A tryptophan in a loop marks one side of this site on thioredoxin from Prevotella, which continues across a methionine-rich strand to a glutamine-bearing loop. The binder is an 81-residue miniprotein. Nothing here is measured: the structures are computed, and each effect on binding is a judgement drawn from how a prediction rates the interface.

Target sequence: MQIKTSLFILLTSVITFSACTHNKKTENKSQIQTVSKTDDTAKASAEGNVTYLSTADFRLKIMDYTIHQTEWVFEGERPAVIDFYTTWCGPCKMMAPIVEETAKAYAGKVDFYKVDIEKEQELAQMFGIQSIPTFLFIPAKGKPTMQMGAMPKEIFEKMVDENLFSRIE

Starting binder: QEYPYQGNDEDVWVIEVELTEEEFERFKEYYDENKEKLDLKAYIEKNDDGTYNVRVYIKDMNKAFKFFGFISKIKRESRRR

Predicted starting complex, target first:
């Protein structure tokens, strides 16, 4: 019992160097890799799907606010709409089918996203979102429109058209 | 095919919300205290049911987020009632 400490420390160090630590890093890298990139966004847009955004997804696909702290720099290729919601919000649940139907109607032309503000608290705090649903209408060029509250389908579609497509000359 | 440039005419953040009369009174107090600090313009239309449609234009992103945080807060607090 008195001398085993020195030998076990060496064996423990070798075991600690073993693949378990490397597997944790590999799993972390795989998790990060599964949240990138443009092919999934283009496919979701073409199918008219509403894509969930994590905070990490927002930085990659919408705007990296860790780099751009004073100006809006949109990362997307197409206009976008973001639905900020929670799973328990009644008006958010009423809006969900409207957003999904609109996403189908604008497939390939507008990217539709959703963000759960209880899961993505850093993102919600950055925008100051405390009332839901809230919609962010992001043109391909220029600054977004933020619209608070649920709305009828006809009004939501009008918001998409007017904020994302309305200037024809 | 390219879409025409779309967005607001002034290259500004736009914030749109419908406020009850009580919420509008809180907005008006905040607006009067802060409009010069935030460099904002507000357009207000009173609806037949006594609610107010409010559209606010702000150039600076961080000032827009600050104002949005205020409006979002009053909407949340009114919901508690």
């Amino acid at each position: 019992m008195q001398i085993k400490t020195s030998l076990f420390i060496l064996l423990t160090s070798v075991i600690t160097f073993s693949a378990c630590t490397h597997n944790k890093k590999t799993e972390n890298k795989s998790q990060i890799q599964t949240v990138s990139k443009t092919d999934d966004t283009a496919k979701a847009s073409a199918e008219g799907n509403v894509t969930y955004l994590s905070t990490a997804d927002f930085r990659l696909k919408i705007m990296d606010y860790t780099i751009h702290q004073t100006e809006w720099v949109f990362e997307g290729e197409r206009p976008a709409v973001i639905d900020f919601y929670t799973t328990w919000c009644g008006p958010c649940k009423m809006m969900a089918p409207i957003v999904e139907e609109t996403a189908k109607a604008y497939a390939g032309k507008v990217d539709f996203y959703k963000v759960d503000i209880e899961k993505e608290q850093e993102l919600a705090q950055m925008f100051g979102i405390q009332s839901i649903p809230t919609f962010l209408f992001i043109p391909a060029k220029g600054k977004p429109t933020m619209q608070m509250g649920a709305m009828p389908k006809e009004i939501f579609e009008k918001m998409v058209d007017e904020n994302l497509f309305s200037r024809i000359e | 095919q390219e879409y025409p440039y779309q967005g607001n005419d002034e290259d500004v953040w736009v914030i749109e919300v419908e406020l009850t009369e009580e919420e509008f009174e809180r907005f008006k107090e905040y607006y009067d205290e802060n409009k010069e600090k935030l460099d904002l313009k507000a357009y207000i239309e009173k609806n037949d049911d006594g609610t107010y449609n409010v559209r606010v234009y702000i150039k600076d992103m961080n000032k827009a987020f600050k104002f949005f945080g205020f409006i979002s807060k009053i909407k949340r607090e009114s919901r508690r009632r």

The binder's first strand pairs with the target's through backbone hydrogen bonds from V14 and E16 to target P144, M146 and M148. Binder W13 and M61 both rest on the tryptophan, target W72, and the binder's second helix runs on past target F127 to target Q130. Each variant is built on, and compared with, the incumbent, the best design so far. Replacements are always in the binder.

E to K at position 16 with I to V at position 71 is predicted to bind more tightly. The lysine keeps the strand pairing with target M146 and M148 and adds packing on target T145, while the smaller valine in the helix still reaches M148. The added packing may help, though neither replacement is tested alone. This variant becomes the incumbent.

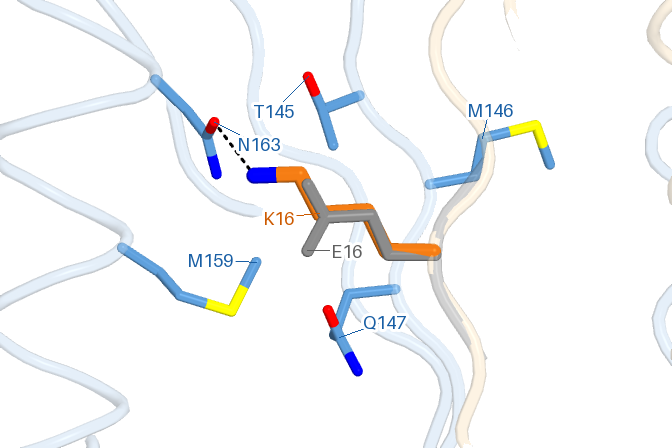
E to K at position 16 near target T145, M146 and Q147, with the old side chain gray, the new one orange and target residues blue. Here and below, any dashes link polar atoms that lie close in one sampled model; the discussion ignores those that don't recur across predictions.

With Y to I at position 5 and F to Y at position 68, predicted binding is about the same, and the incumbent stays. Loop position 5 lets go of target R167. In the helix, tyrosine keeps most of the phenylalanine's packing, on target I129, T134, M146 and M148, and hydrogen-bonds to T134 without evident net gain.

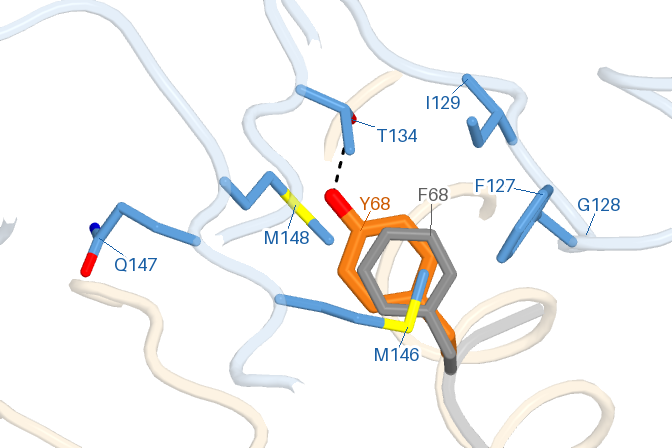
F to Y at position 68 among target I129, T134, M146 and M148.

Y to L at position 5 plus M to H at position 61 is predicted to bind more weakly. The leucine only grazes target R167. Methionine lies against target M63 and the loop from Q69 to W72, whereas histidine keeps just T70 and E71, and binder N62 loses its hydrogen bond to the target Q69 backbone. Since losing R167 is tolerated in the previous variant, the shorter, polar histidine is the likelier cause.

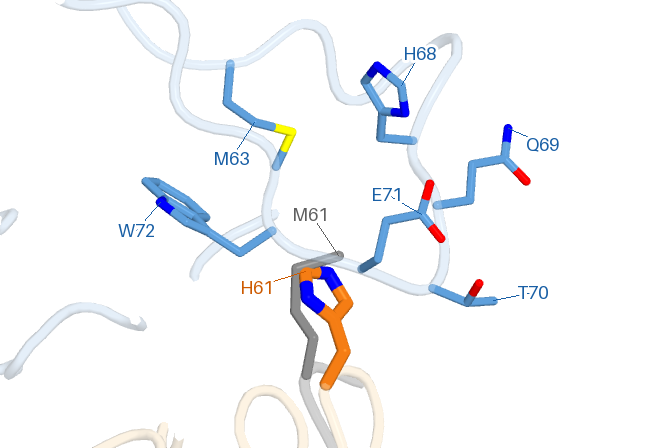
M to H at position 61 beside target M63, T70, E71 and W72.

A variant carrying V to E at position 12 and M to Y at position 61 is predicted to bind far more weakly. Loop position 12 has little target contact either way. Tyrosine keeps the methionine's partners and hydrogen-bonds to the backbone of target H68, but the bond from binder N62 to target Q69 goes again. The rigid ring may displace its neighbours, though the contacts hardly explain so large a drop.

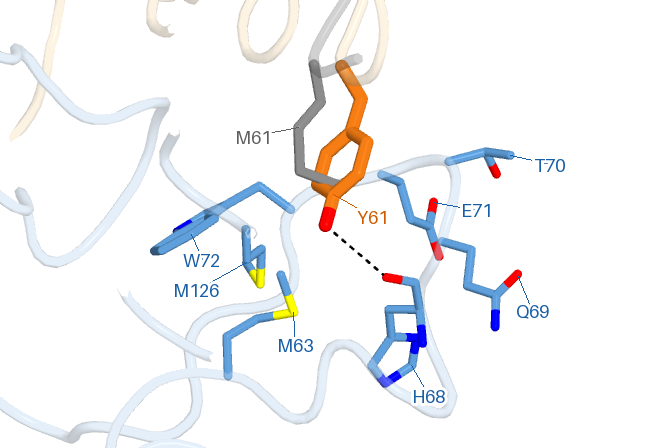
M to Y at position 61 with target H68, Q69 and W72.

For Y to S at position 5 and S to L at position 72, the prediction is much weaker binding, with no reliable pose to inspect. The original serine hydrogen-bonds to the backbone of target Q130 and S131, and a bulky leucine plausibly cannot fit so close to that loop.

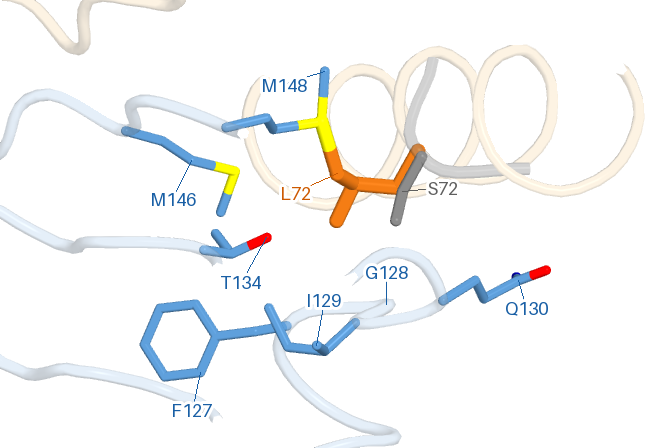
S to L at position 72 near target G128, I129 and Q130.

K to A at position 59, paired with F to N at position 65, is also expected to bind far more weakly. Loop position 59 keeps its backbone hydrogen bond to target K143. The helix phenylalanine covers target M126 and F127, which the small, polar asparagine scarcely reaches, so lost hydrophobic contact is the probable cost.

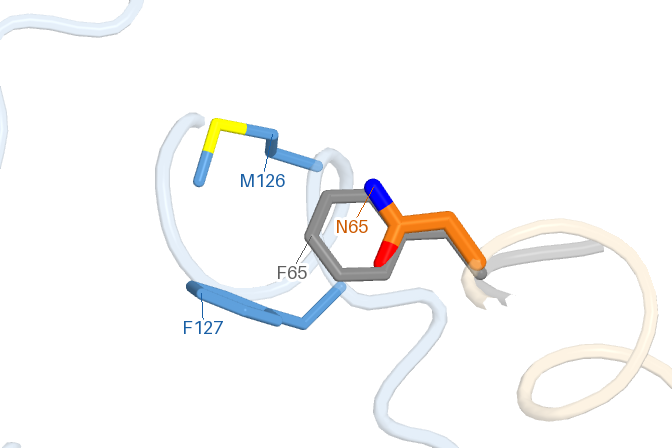
F to N at position 65 opposite target M126 and F127.

F to I at position 65 and R to Q at position 76 leave predicted binding essentially unchanged. Isoleucine still packs on target M126 and F127, suggesting that this patch needs a nonpolar partner but not necessarily a ring. The glutamine still touches target Q130 but lacks the arginine's hydrogen bond to it. The incumbent is kept.

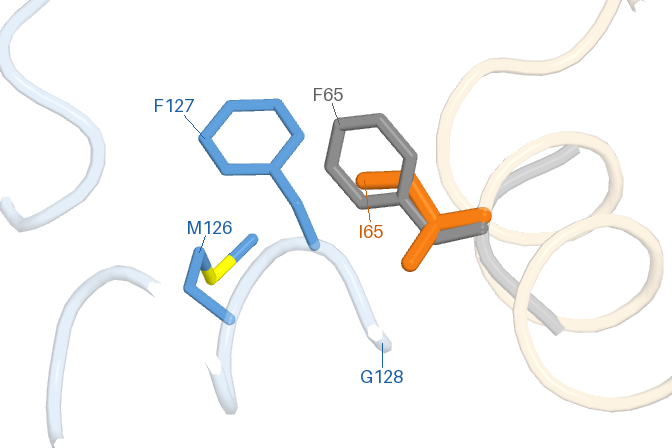
F to I at position 65 against target M126 and F127.

V to I at position 14 with N to M at position 62 is predicted to bind about as well as the incumbent, which remains. Isoleucine preserves the strand pairing and the packing on target T145. The pose shifts and the methionine gives up the hydrogen bond to target Q69, so that bond appears dispensable.

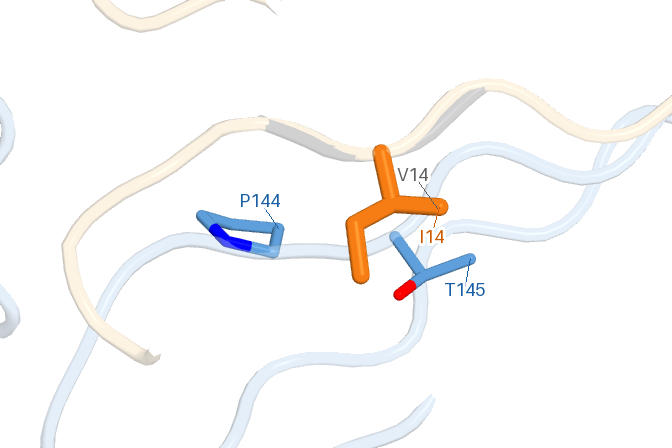
V to I at position 14 beside target P144 and T145, with the old binder laid onto the new pose.

Combining M to R at position 61 and F to W at position 65 gives a variant predicted to bind far more weakly, and its placement is uncertain. A charge beside target W72 or a larger ring against target F127 could each disrupt the packing, and their effects cannot be separated.

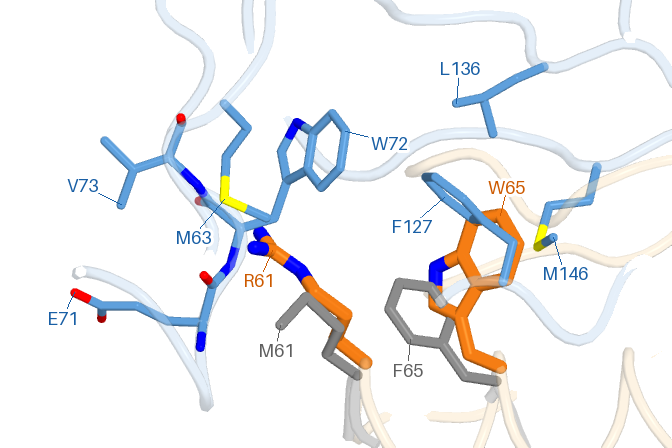
M to R at position 61 and F to W at position 65, laid onto the earlier pose near target W72 and F127.

I to K at position 15 and S to V at position 72 are predicted to weaken binding greatly, again without a trustworthy pose. The strand isoleucine only brushes target M146 and M148. Lysine could bring charge near those nonpolar side chains, while valine may crowd the target's Q130 loop.

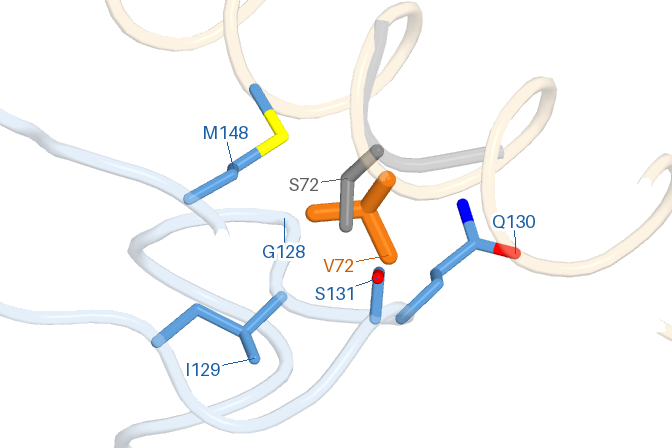
S to V at position 72, laid onto the earlier pose by target Q130 and S131.

With D to E at position 11 and M to L at position 61, the binder is predicted to hold far more weakly. The loop glutamate keeps its backbone bond to target K143 but loses the salt bridge. Leucine retains target E71 and W72 while losing M63, Q69 and T70, as if hydrophobicity cannot substitute for methionine's reach. Both losses may contribute.

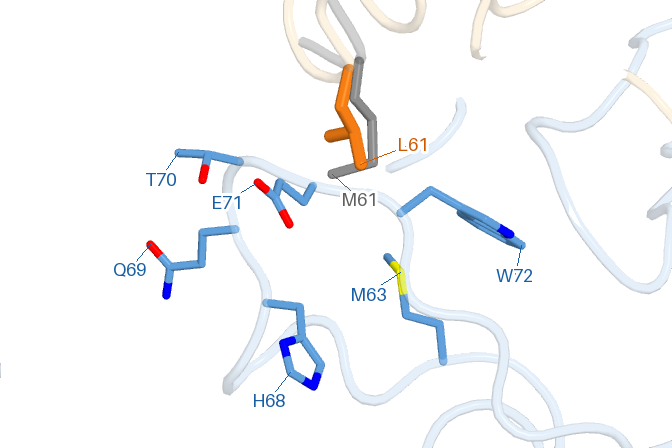
M to L at position 61 near target M63, E71 and W72.

N to D at position 8 plus F to L at position 68 makes no real difference to predicted binding and is not adopted. Loop position 8 loses only faint contact with target K141 and K143. Leucine leaves target G128, I129 and T134 but picks up F127 and keeps M146 and M148, which is apparently enough.

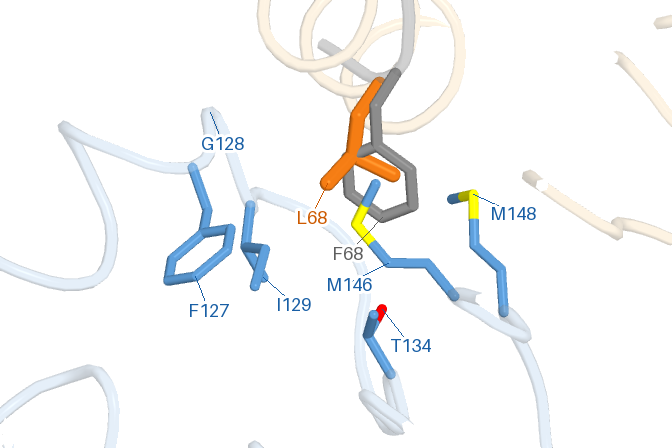
F to L at position 68 among target F127, M146 and M148.

V to D at position 14 and K to L at position 16 give predicted binding level with the incumbent's, so it stays. The aspartate hydrogen-bonds to target T145, and the leucine trades T145 for target M159. Both keep their backbone pairing, which probably explains why such different side chains are tolerated.

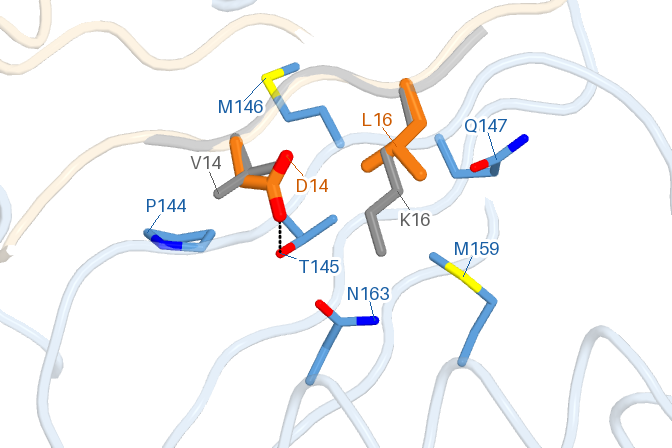
V to D at position 14 and K to L at position 16 near target T145 and M159.

The variant with S to E at position 72 and R to K at position 76 is predicted to bind much more weakly. Glutamate keeps the bonds to the target Q130 and S131 backbone and adds packing on I129, S131 and M148, while the lysine nearly loses Q130. The added contacts do not explain the drop, but burying a larger, charged group may.

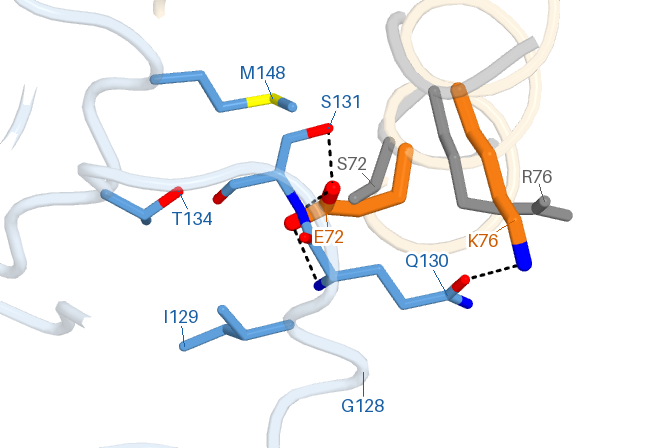
S to E at position 72 and R to K at position 76 by target Q130 and S131, with the old binder laid onto the new pose.

F to M at position 68 with R to A at position 76 is predicted to bind about equally well, leaving the incumbent in place. The pose shifts, the methionine packs only on target M146, and the alanine touches target Q130 without a hydrogen bond. Neither the ring nor the arginine seems essential.

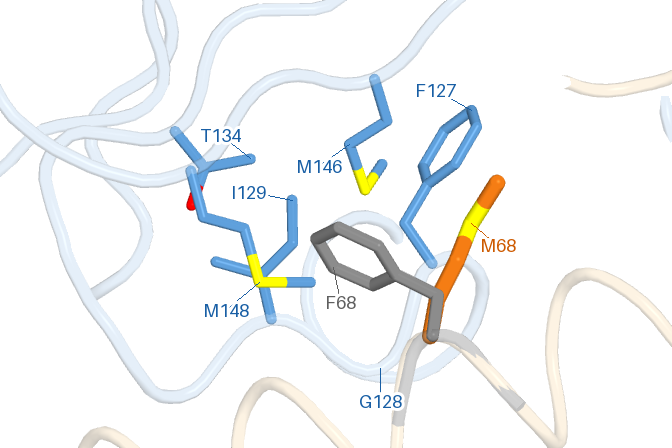
F to M at position 68 near target I129, M146 and M148.

V to T at position 14 and S to V at position 72 yield far weaker predicted binding. Threonine keeps the strand's contacts. Valine packs on target Q130 and M148 but loses the serine's bonds to the loop backbone. Given the tolerance seen at position 14, position 72 is the likely source.

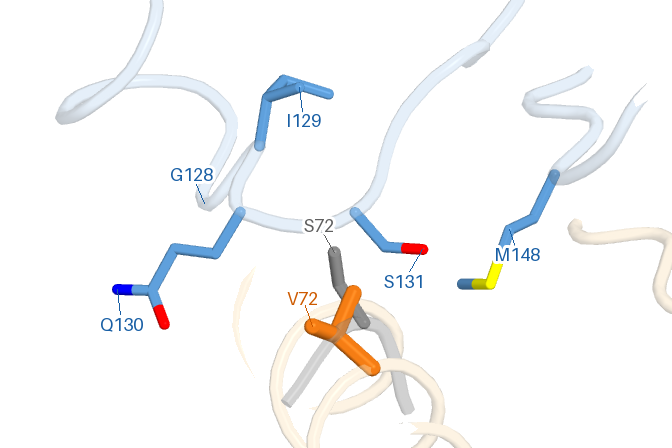
S to V at position 72 between target Q130 and M148.

N to K at position 8 alongside S to I at position 72 is expected to bind far more weakly, and no dependable pose emerges. The asparagine is peripheral, so suspicion falls on the isoleucine, another side chain larger than serine against the target's Q130 loop.

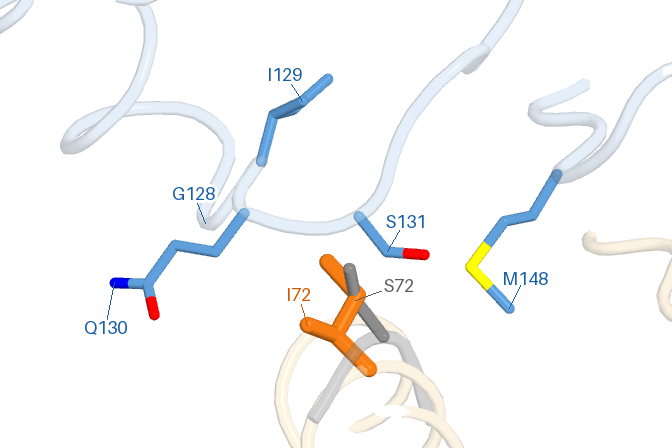
S to I at position 72 near target I129, Q130 and S131.

D to K at position 9 with F to H at position 68 is predicted to bind more tightly. Histidine still packs on target I129, M146 and M148 and adds a hydrogen bond to the target F127 backbone, so a polar ring may suit this partly polar spot. Loop position 9 goes from no steady contact to grazing target S166, and neighbouring binder E10 gains a backbone bond with target K143. Either replacement could be responsible, and both are kept.

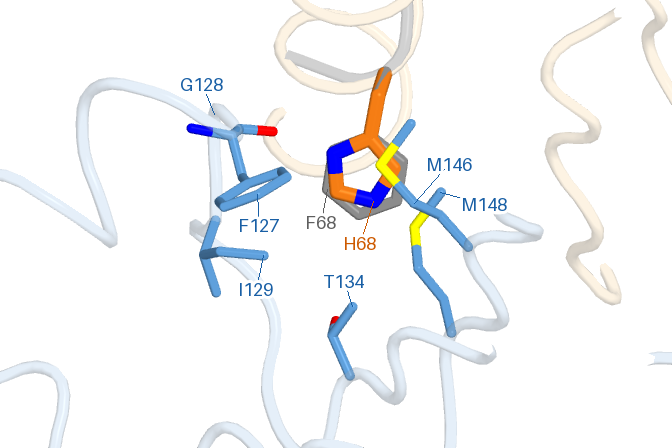
F to H at position 68 among target F127, I129, M146 and M148.

This variant is the best overall and is predicted to bind more tightly than the start, with a confidently modelled interface. It carries K9, K16, H68 and V71.

Final binder: QEYPYQGNKEDVWVIKVELTEEEFERFKEYYDENKEKLDLKAYIEKNDDGTYNVRVYIKDMNKAFKFHGFVSKIKRESRRR

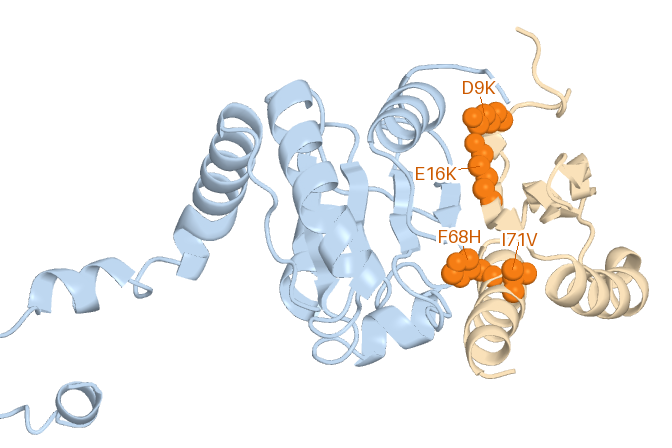
The final complex, with the target pale blue, the binder pale orange and the side chains that differ from the start as orange spheres.

The predictions favor a binder strand paired along target P144 to M148, with freedom in the side chains at positions 14 and 16. On the helix, they favor flexible methionine at position 61 against target M63 and W72, phenylalanine or isoleucine at 65 over target M126 and F127, and small serine at 72 bonding to the target Q130 and S131 backbone. Position 68 accepts several side chains that reach target M146, with histidine in the best design, and position 76 is forgiving. Although replacements are only tested in pairs, the pattern argues against rings, branching or charge at 61, a small polar residue at 65, and anything larger than serine at 72.